# Side-chain swaps in a nanobody against a winged helix-turn-helix regulator

A phenylalanine presents its ring from a helix of the target, a winged helix-turn-helix transcriptional regulator from Jatrophihabitans. Around it, a helical stretch and nearby strands offer a mixed polar and hydrophobic surface to a 113-residue nanobody. All structures here are computer models, and every binding outcome is predicted from them, not measured.

Target sequence: MTSPTRDSTTDRPLAELFTLIGRRWTLRILWELRERTLSFNDLRRAVGGMSQSVLVTRLTELFGAGLVADVAGGYRLTPDGESLAREIGHLDAWAARWATDR

Starting nanobody: EVQLVESGGGVVQPGGSLRLSCVASRISIGSSAMAWYRQTPGNQRDWLATIVSDDKKMYADSVKGRFTVSRDNAKNTVYLQMNSLRPEDTALYYCRDITSGYWGQGTLVTVSS

This is the structural model for those sequences.
């Protein structure tokens, strides 16, 4: 079976996603930005326990991934970011059911 | 209202260097996270470098080792030292206060022989 037209490093999008969302705070940031815009400081407060440096790093990663955008008043999810947050919500619901059955 | 003014752009040959400045008004850059971005025609703004209030610095892989971000709190100014410039570094360069979300107007850097 031949490879797709992209090279092998660009043909592993799930691995890239797991690397991104596996960083501490990233999933919580995506979750807090659902359907709203938060300033830098409000986002720090909403997530909690995160230094300015860490939040800058996470936002920078999310900007590069096309999941968060800069807007008036702060930061919000892009359409791709909102779509991902919905998938995370489905996974969260699955995990809750799974944990109840154990 | 926050104002950020970039300067220092210009035309330079490949392998050359430039230092960009970003002077801030109505904020203290010492308590802010400040970043540099660049934009080529038809593309989104690319993040390049960030300096945070405790002087930690981060760089995009494409510029690591060639670009250095720094600041002078007394002058309320952030700098981007760009060395070993390449034609692909040609872009409009923006300073941004990540904490407040304000952008500068940009300064043009052209790298060509």
């Amino acid at each position: 079976m031949t490879s797709p037209t992209r090279d092998s490093t660009t043909d592993r999008p799930l691995a890239e996603l797991f690397t991104l969302i596996g960083r501490r705070w990233t999933l919580r940031i995506l979750w807090e930005l659902r359907e709203r815009t938060l300033s830098f400081n409000d986002l720090r407060r909403a997530v909690g326990g995160m230094s300015q440096s860490v939040l800058v790093t996470r936002l920078t990663e999310l900007f590069g991934a096309g999941l968060v955008a800069d807007v008036a008043g702060g930061y919000r999810l892009t359409p791709d970011g909102e779509s991902l947050a919905r998938e995370i919500g489905h996974l969260d619901a699955w995990a809750a059911r799974w944990a109840t059955d154990r | 209202e926050v104002q950020l003014v970039e300067s220092g752009g210009g035309v330079v040959q490949p392998g050359g260097s430039l230092r960009l400045s970003c002077v801030a008004s109505r904020i203290s850059i010492g308590s802010s996270a400040m970043a540099w971005y660049r934009q080529t025609p038809g593309n989104q703004r690319d993040w390049l470098a960030t300096i945070v209030s405790d002087d930690k610095k981060m760089y995009a892989d494409s510029v690591k080792g060639r670009f250095t971000v720094s600041r002078d709190n007394a002058k309320n100014t952030v700098y981007l030292q760009m060395n070993s410039l390449r034609p692909e570094d040609t872009a409009l360069y923006y300073c941004r206060d990540i904490t407040s979300g304000y952008w500068g107007q940009g300064t043009l850097v052209t790298v060509s022989s």

Numbering is sequential along each chain, not by an antibody scheme. That phenylalanine is the target's F40, and the nanobody meets it with I98 and T99 of CDR3. I98 also touches target V56 and makes a backbone hydrogen bond to Y75, while nanobody R96 forms a salt bridge with target D70. Nanobody W47, V52 and M58 rest on the target's helical T60, V56 and T57, respectively.

Each variant is compared with its parent, the best design so far. Swaps are always in the nanobody.

## A33V and V52I

With A33V in CDR1 and V52I in CDR2, the variant ranks lower. In the parent, A33 grazes target Q52 and V56, and V52 lies against V56. The enlarged pair yields no reliable pose. Crowding is possible, but neither swap can be singled out.

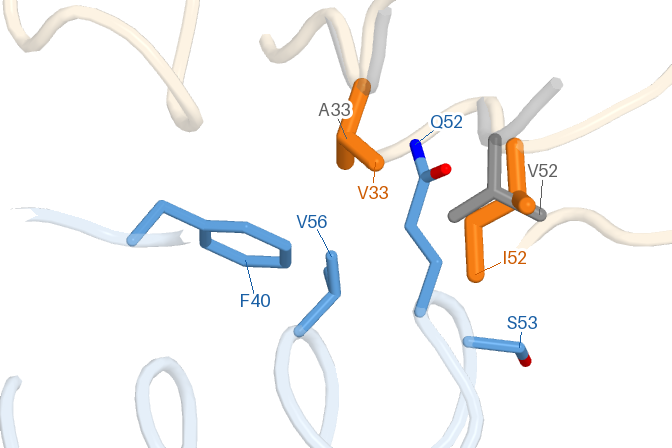
A33V and V52I laid onto the parent's pose near target F40, Q52, S53 and V56, with old side chains gray, new ones orange and target residues blue. These views use one predicted model apiece and draw its polar contacts as dashes; only those that persist from model to model count as bonds in the text.

## I98F

The CDR3 swap I98F leaves the ranking about level, so the parent stays. Phenylalanine keeps the contact with target V56 and the backbone hydrogen bond to Y75, but trades F40 for F63. Nanobody T99 also loses F40, so gains and losses may cancel.

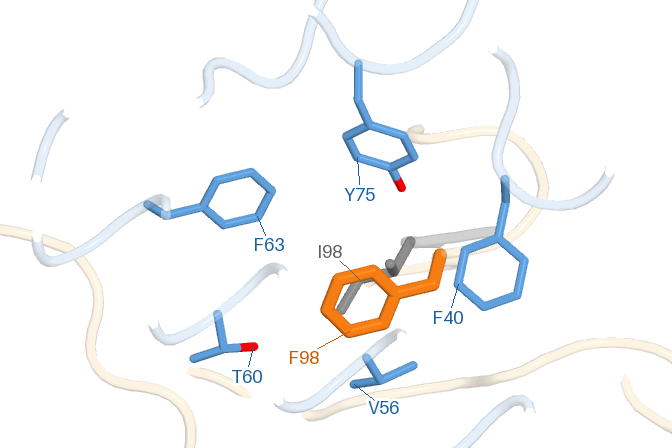
I98F with target F40, V56, T60, F63 and Y75.

## I98V

I98V weakens the modelled interaction. Valine is one carbon shorter than the isoleucine that spans target F40 and V56. It may lack the reach, though no dependable pose emerges to show this.

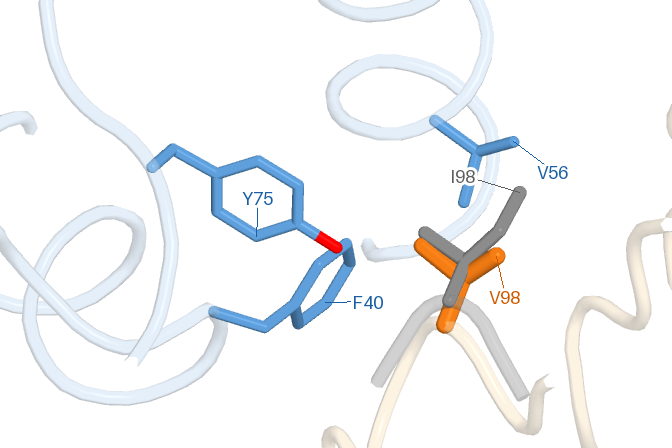
I98V with target F40, V56 and Y75.

## T50L

T50L, in CDR2, ranks below the parent. Threonine only brushes target V56 and T60, and leucine replaces its hydroxyl with hydrophobic bulk. The variant's placement is uncertain, leaving the cause open.

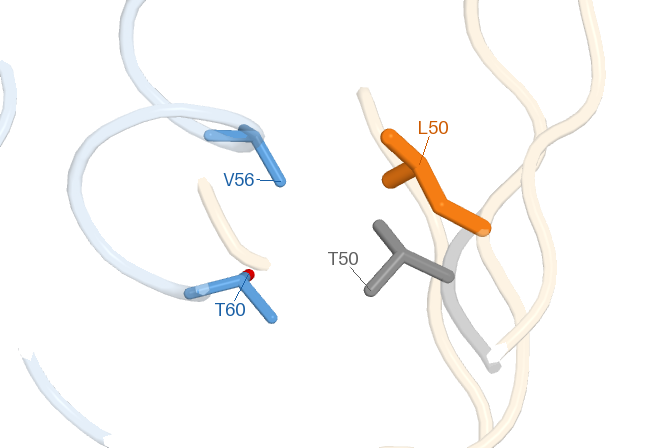
T50L beside target V56 and T60.

## G101E

The modelled interaction gets stronger with G101E in CDR3, and this variant becomes the parent. Glycine has no lasting target contact, whereas glutamate lightly touches S39, F40 and G74. Nanobody framework residue Y37 also comes to rest on target D70. A side chain here may extend the interface, although such light contacts explain the gain only in part.

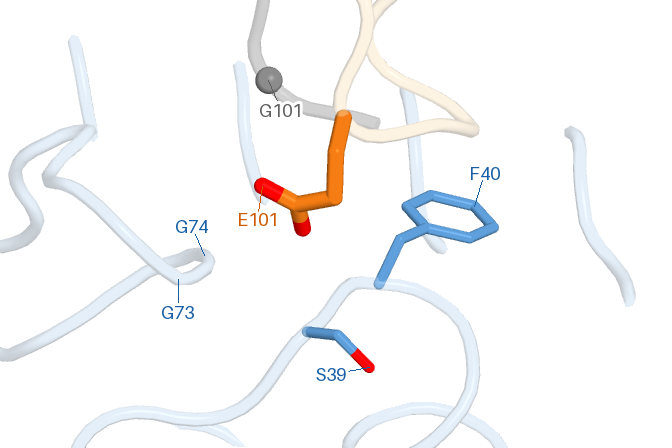
G101E near target S39, F40, G73 and G74.

## R96W

R96W, in CDR3, ranks far lower. The parent's arginine lies against target D70 and Y75 and pairs its positive charge with D70. Tryptophan is bulky and neutral, and gives no trustworthy pose. Losing the salt bridge is a likely contributor.

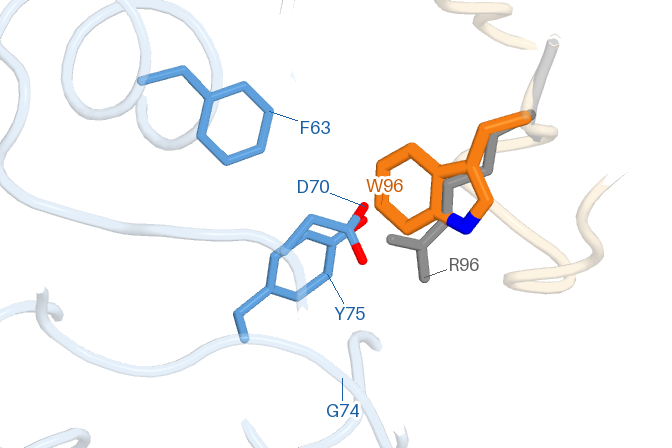
R96W laid onto the parent's pose, with target F63, D70, G74 and Y75.

## M58D

Swapping CDR2's M58 for aspartate, M58D, weakens the modelled interaction. Both side chains touch target T60, so the contacts alone do not explain it. A short, charged group may be a poor substitute for methionine's flexible, nonpolar chain, especially near the target's acidic E61.

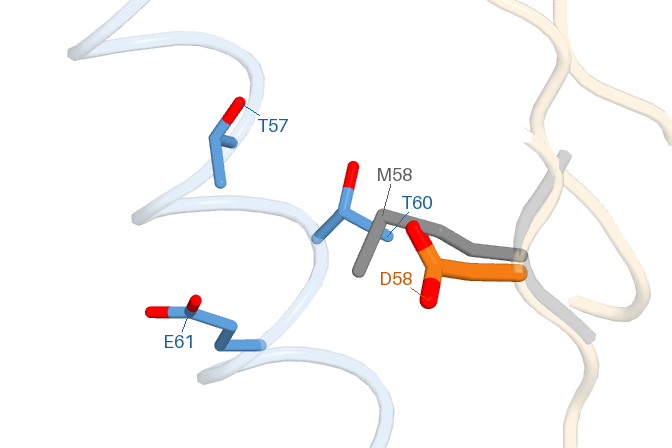
M58D with target T57, T60 and E61.

## I98M and T99Y

Together, I98M and T99Y make the modelled interaction far stronger, and both join G101E in the new parent. I98 had touched target F40 and bonded through its backbone to Y75, while M98 lies against V56 and F63 instead. Y99 keeps threonine's contacts with F40 and Q52, adds S53 and V56, and hydrogen-bonds to the S53 backbone.

Elsewhere, nanobody E101 settles onto F40, and W103 leaves D70. The pair seems to divide the work, with tyrosine covering the surface by F40 and methionine reaching toward F63, but this variant cannot apportion the credit.

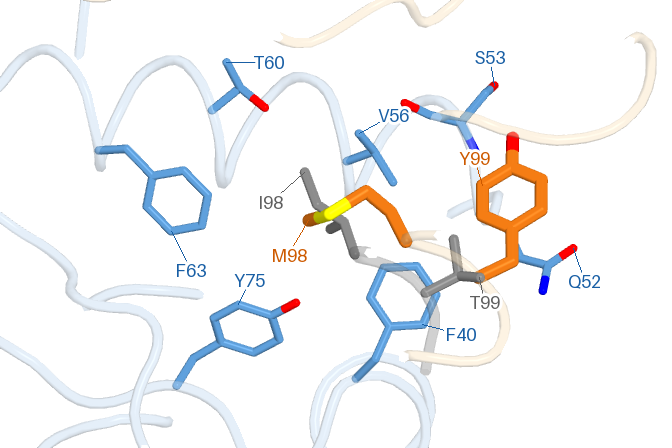
I98M and T99Y with target F40, Q52, S53, V56, T60, F63 and Y75.

## M58H

M58H drops the variant far down the ranking. In the current parent, M58 stretches across target T57, T60 and E61, while histidine retains only T60. A rigid, polar ring probably cannot follow the helix surface as methionine does.

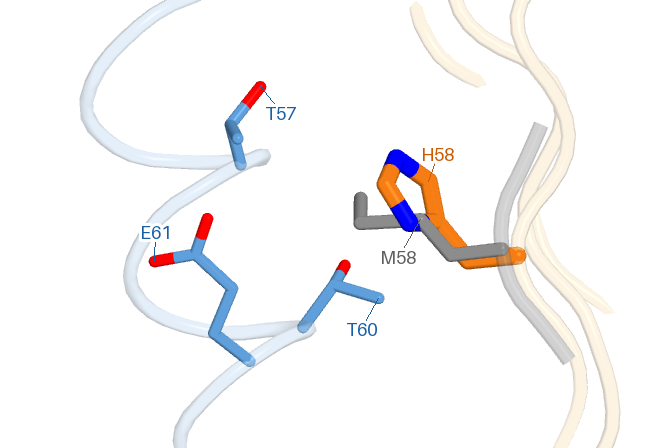
M58H with target T57, T60 and E61.

## Y99L and E101Y

The modelled interaction gets much weaker with Y99L and E101Y. Leucine still meets target F40 and Q52 but gives up S53, V56 and the hydrogen bond. E101 had rested on F40 and bonded to its backbone, whereas Y101 touches G73 instead.

Nanobody V52 gains target V56, and M98 gains a backbone bond to Y75, evidently without compensating. Either swap, or both, could drive the loss.

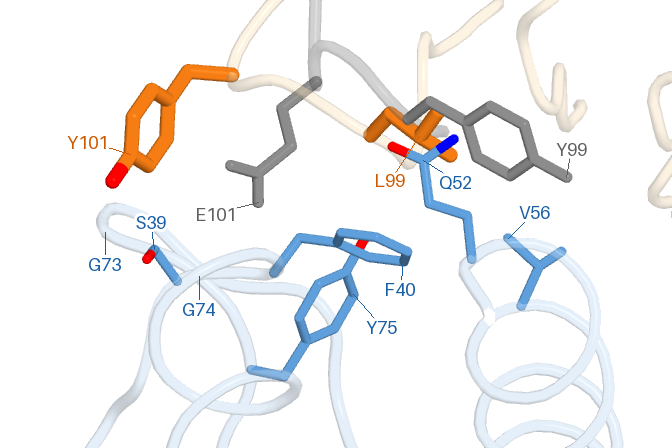
Y99L and E101Y with target S39, F40, Q52, V56, G73, G74 and Y75.

## R96V and M98Y

Combining R96V with M98Y also ranks far lower. Valine makes no stable contact, abandoning arginine's salt bridge to target D70 and hydrogen bond to Y75. Y98 keeps V56 but misses F63. The nanobody shifts, and its Y37 loses a hydrogen bond to D70. The damage fits a need for arginine at 96, though the swap at 98 may contribute.

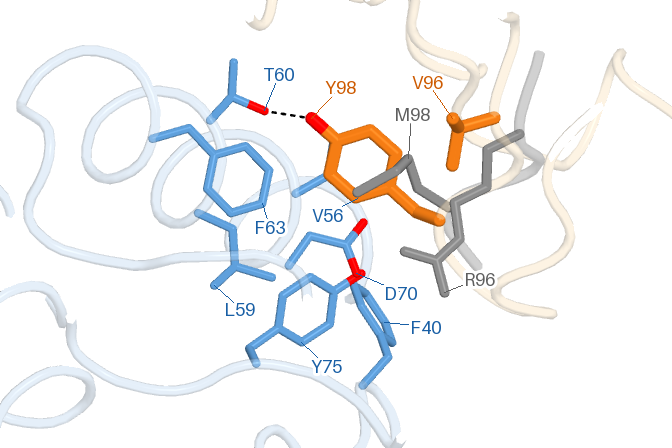
R96V and M98Y with target F40, V56, L59, T60, F63, D70 and Y75.

## Y99V

On its own, Y99V weakens the modelled interaction. Like leucine, valine holds target F40 and Q52 but loses S53, V56 and the bond to the S53 backbone. Nanobody R96 also loses its hydrogen bond to Y75.

New contacts appear, from nanobody S31, V52 and M98 to target Q52, V56 and L59, respectively, but do not make up the difference. This single swap suggests that tyrosine's reach and hydroxyl matter.

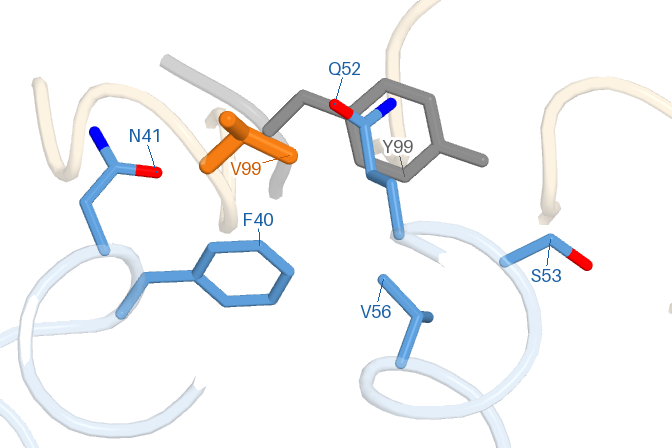
Y99V with target F40, N41, Q52, S53 and V56.

## M58R and M98I

The variant carrying M58R and M98I ranks lower. R58 touches target T60 and F63, leaving T57 and E61, while I98 returns to F40 at the expense of V56 and F63.

The nanobody moves as well. Its W47 leaves target T60 and F63 for D70, its T50 loses a hydrogen bond to T60, and its Y37 and Q44 meet G73 and A72. This looser hold on the helix may explain the result, but cannot be assigned to one swap.

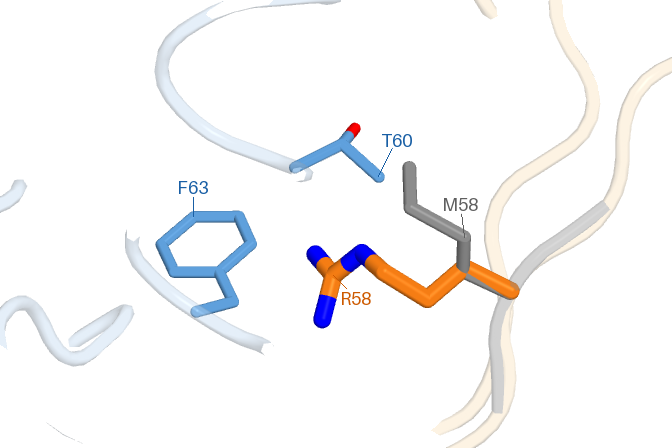
M58R with target T60 and F63, the parent laid onto the new pose.

## Y99W

Y99W makes the modelled interaction far weaker. Tryptophan keeps none of tyrosine's contacts with target F40, Q52, S53 and V56. The pose changes, and nanobody M58 loses target T57. Aromatic character is apparently not enough, perhaps because the wider ring fits poorly and lacks the hydroxyl.

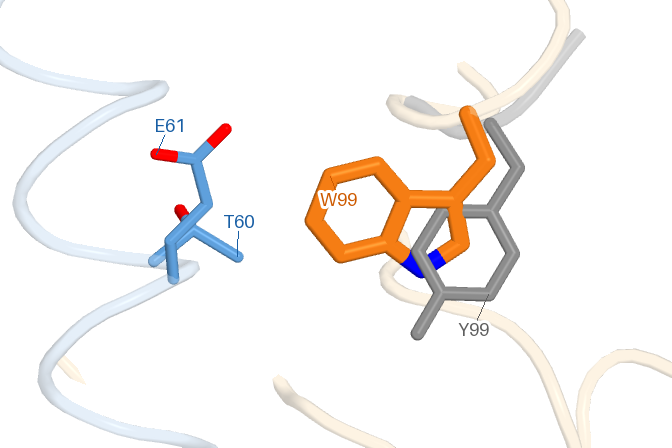
Y99W with target T60 and E61, the parent laid onto the new pose.

## K56T

K56T, in CDR2, lowers the ranking. The nanobody's lysine leans on target T57, and threonine finds no steady partner. The shorter side chain probably falls short, although the lost charge could also matter.

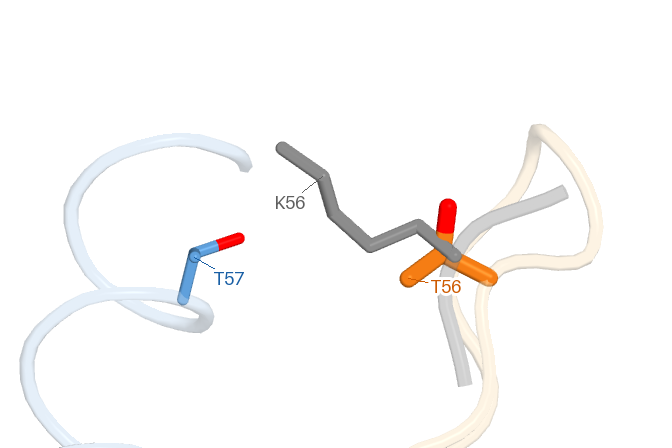
K56T beside target T57.

## A33Y and K56R

A33Y with K56R ranks far below the parent. Y33 expands alanine's contact with target V56 to include Q52 and S53, and R56 hydrogen-bonds to T57 where lysine had rested.

However, nanobody Y99 loses both its contact and its bond with S53, and R96 packs against D70 but loses its bond to Y75. The new tyrosine may compete with Y99 for the same surface, though the swaps are not tested apart. Added contacts can come at the cost of existing ones.

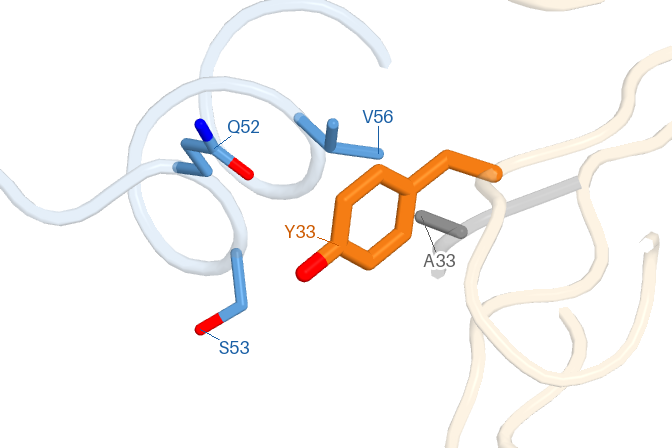
A33Y with target Q52, S53 and V56.

## M58T

With M58T, the modelled interaction gets much weaker. Threonine merely skims target T60, where methionine covers T57, T60 and E61. The losses spread: nanobody T50 and R96 drop their hydrogen bonds to T60 and Y75, and Y99 no longer packs against S53. Methionine may help seat the whole nanobody.

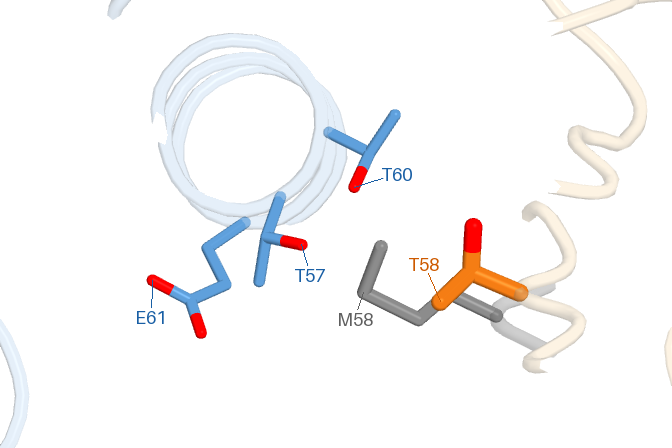
M58T with target T57, T60 and E61.

## The resulting design

The best design carries I98M, T99Y and G101E. It ranks far higher than the starting nanobody, and its interface is predicted with confidence.

Final sequence: EVQLVESGGGVVQPGGSLRLSCVASRISIGSSAMAWYRQTPGNQRDWLATIVSDDKKMYADSVKGRFTVSRDNAKNTVYLQMNSLRPEDTALYYCRDMYSEYWGQGTLVTVSS

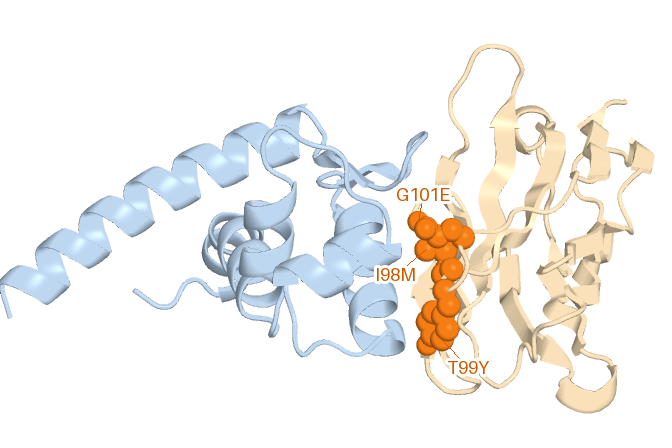
The final complex, target pale blue and nanobody pale orange, with side chains that differ from the start as orange spheres.

## What this target wants from a binder

In CDR3, the predictions favor tyrosine at 99, covering target F40, Q52, S53 and V56 and bonding to the S53 backbone. Beside it they favor flexible, hydrophobic M98 against V56 and F63, and E101 reaching the F40 backbone. Positively charged R96 pairs with target D70 and bonds to Y75, with nanobody Y37 also holding D70.

Along the target's helix, they favor long, nonpolar M58 across T57, T60 and E61. It is supported by nanobody W47 on T60 and F63, T50's hydrogen bond to T60, and K56 reaching T57.

The predictions disfavor removing the charge at 96, shortening 56, and placing short, polar or charged residues at 58. Both smaller aliphatic residues and tryptophan fare poorly at 99. Extra bulk at 33, 50 or 52 also warrants caution, although the evidence for 33 and 52 comes only from paired swaps.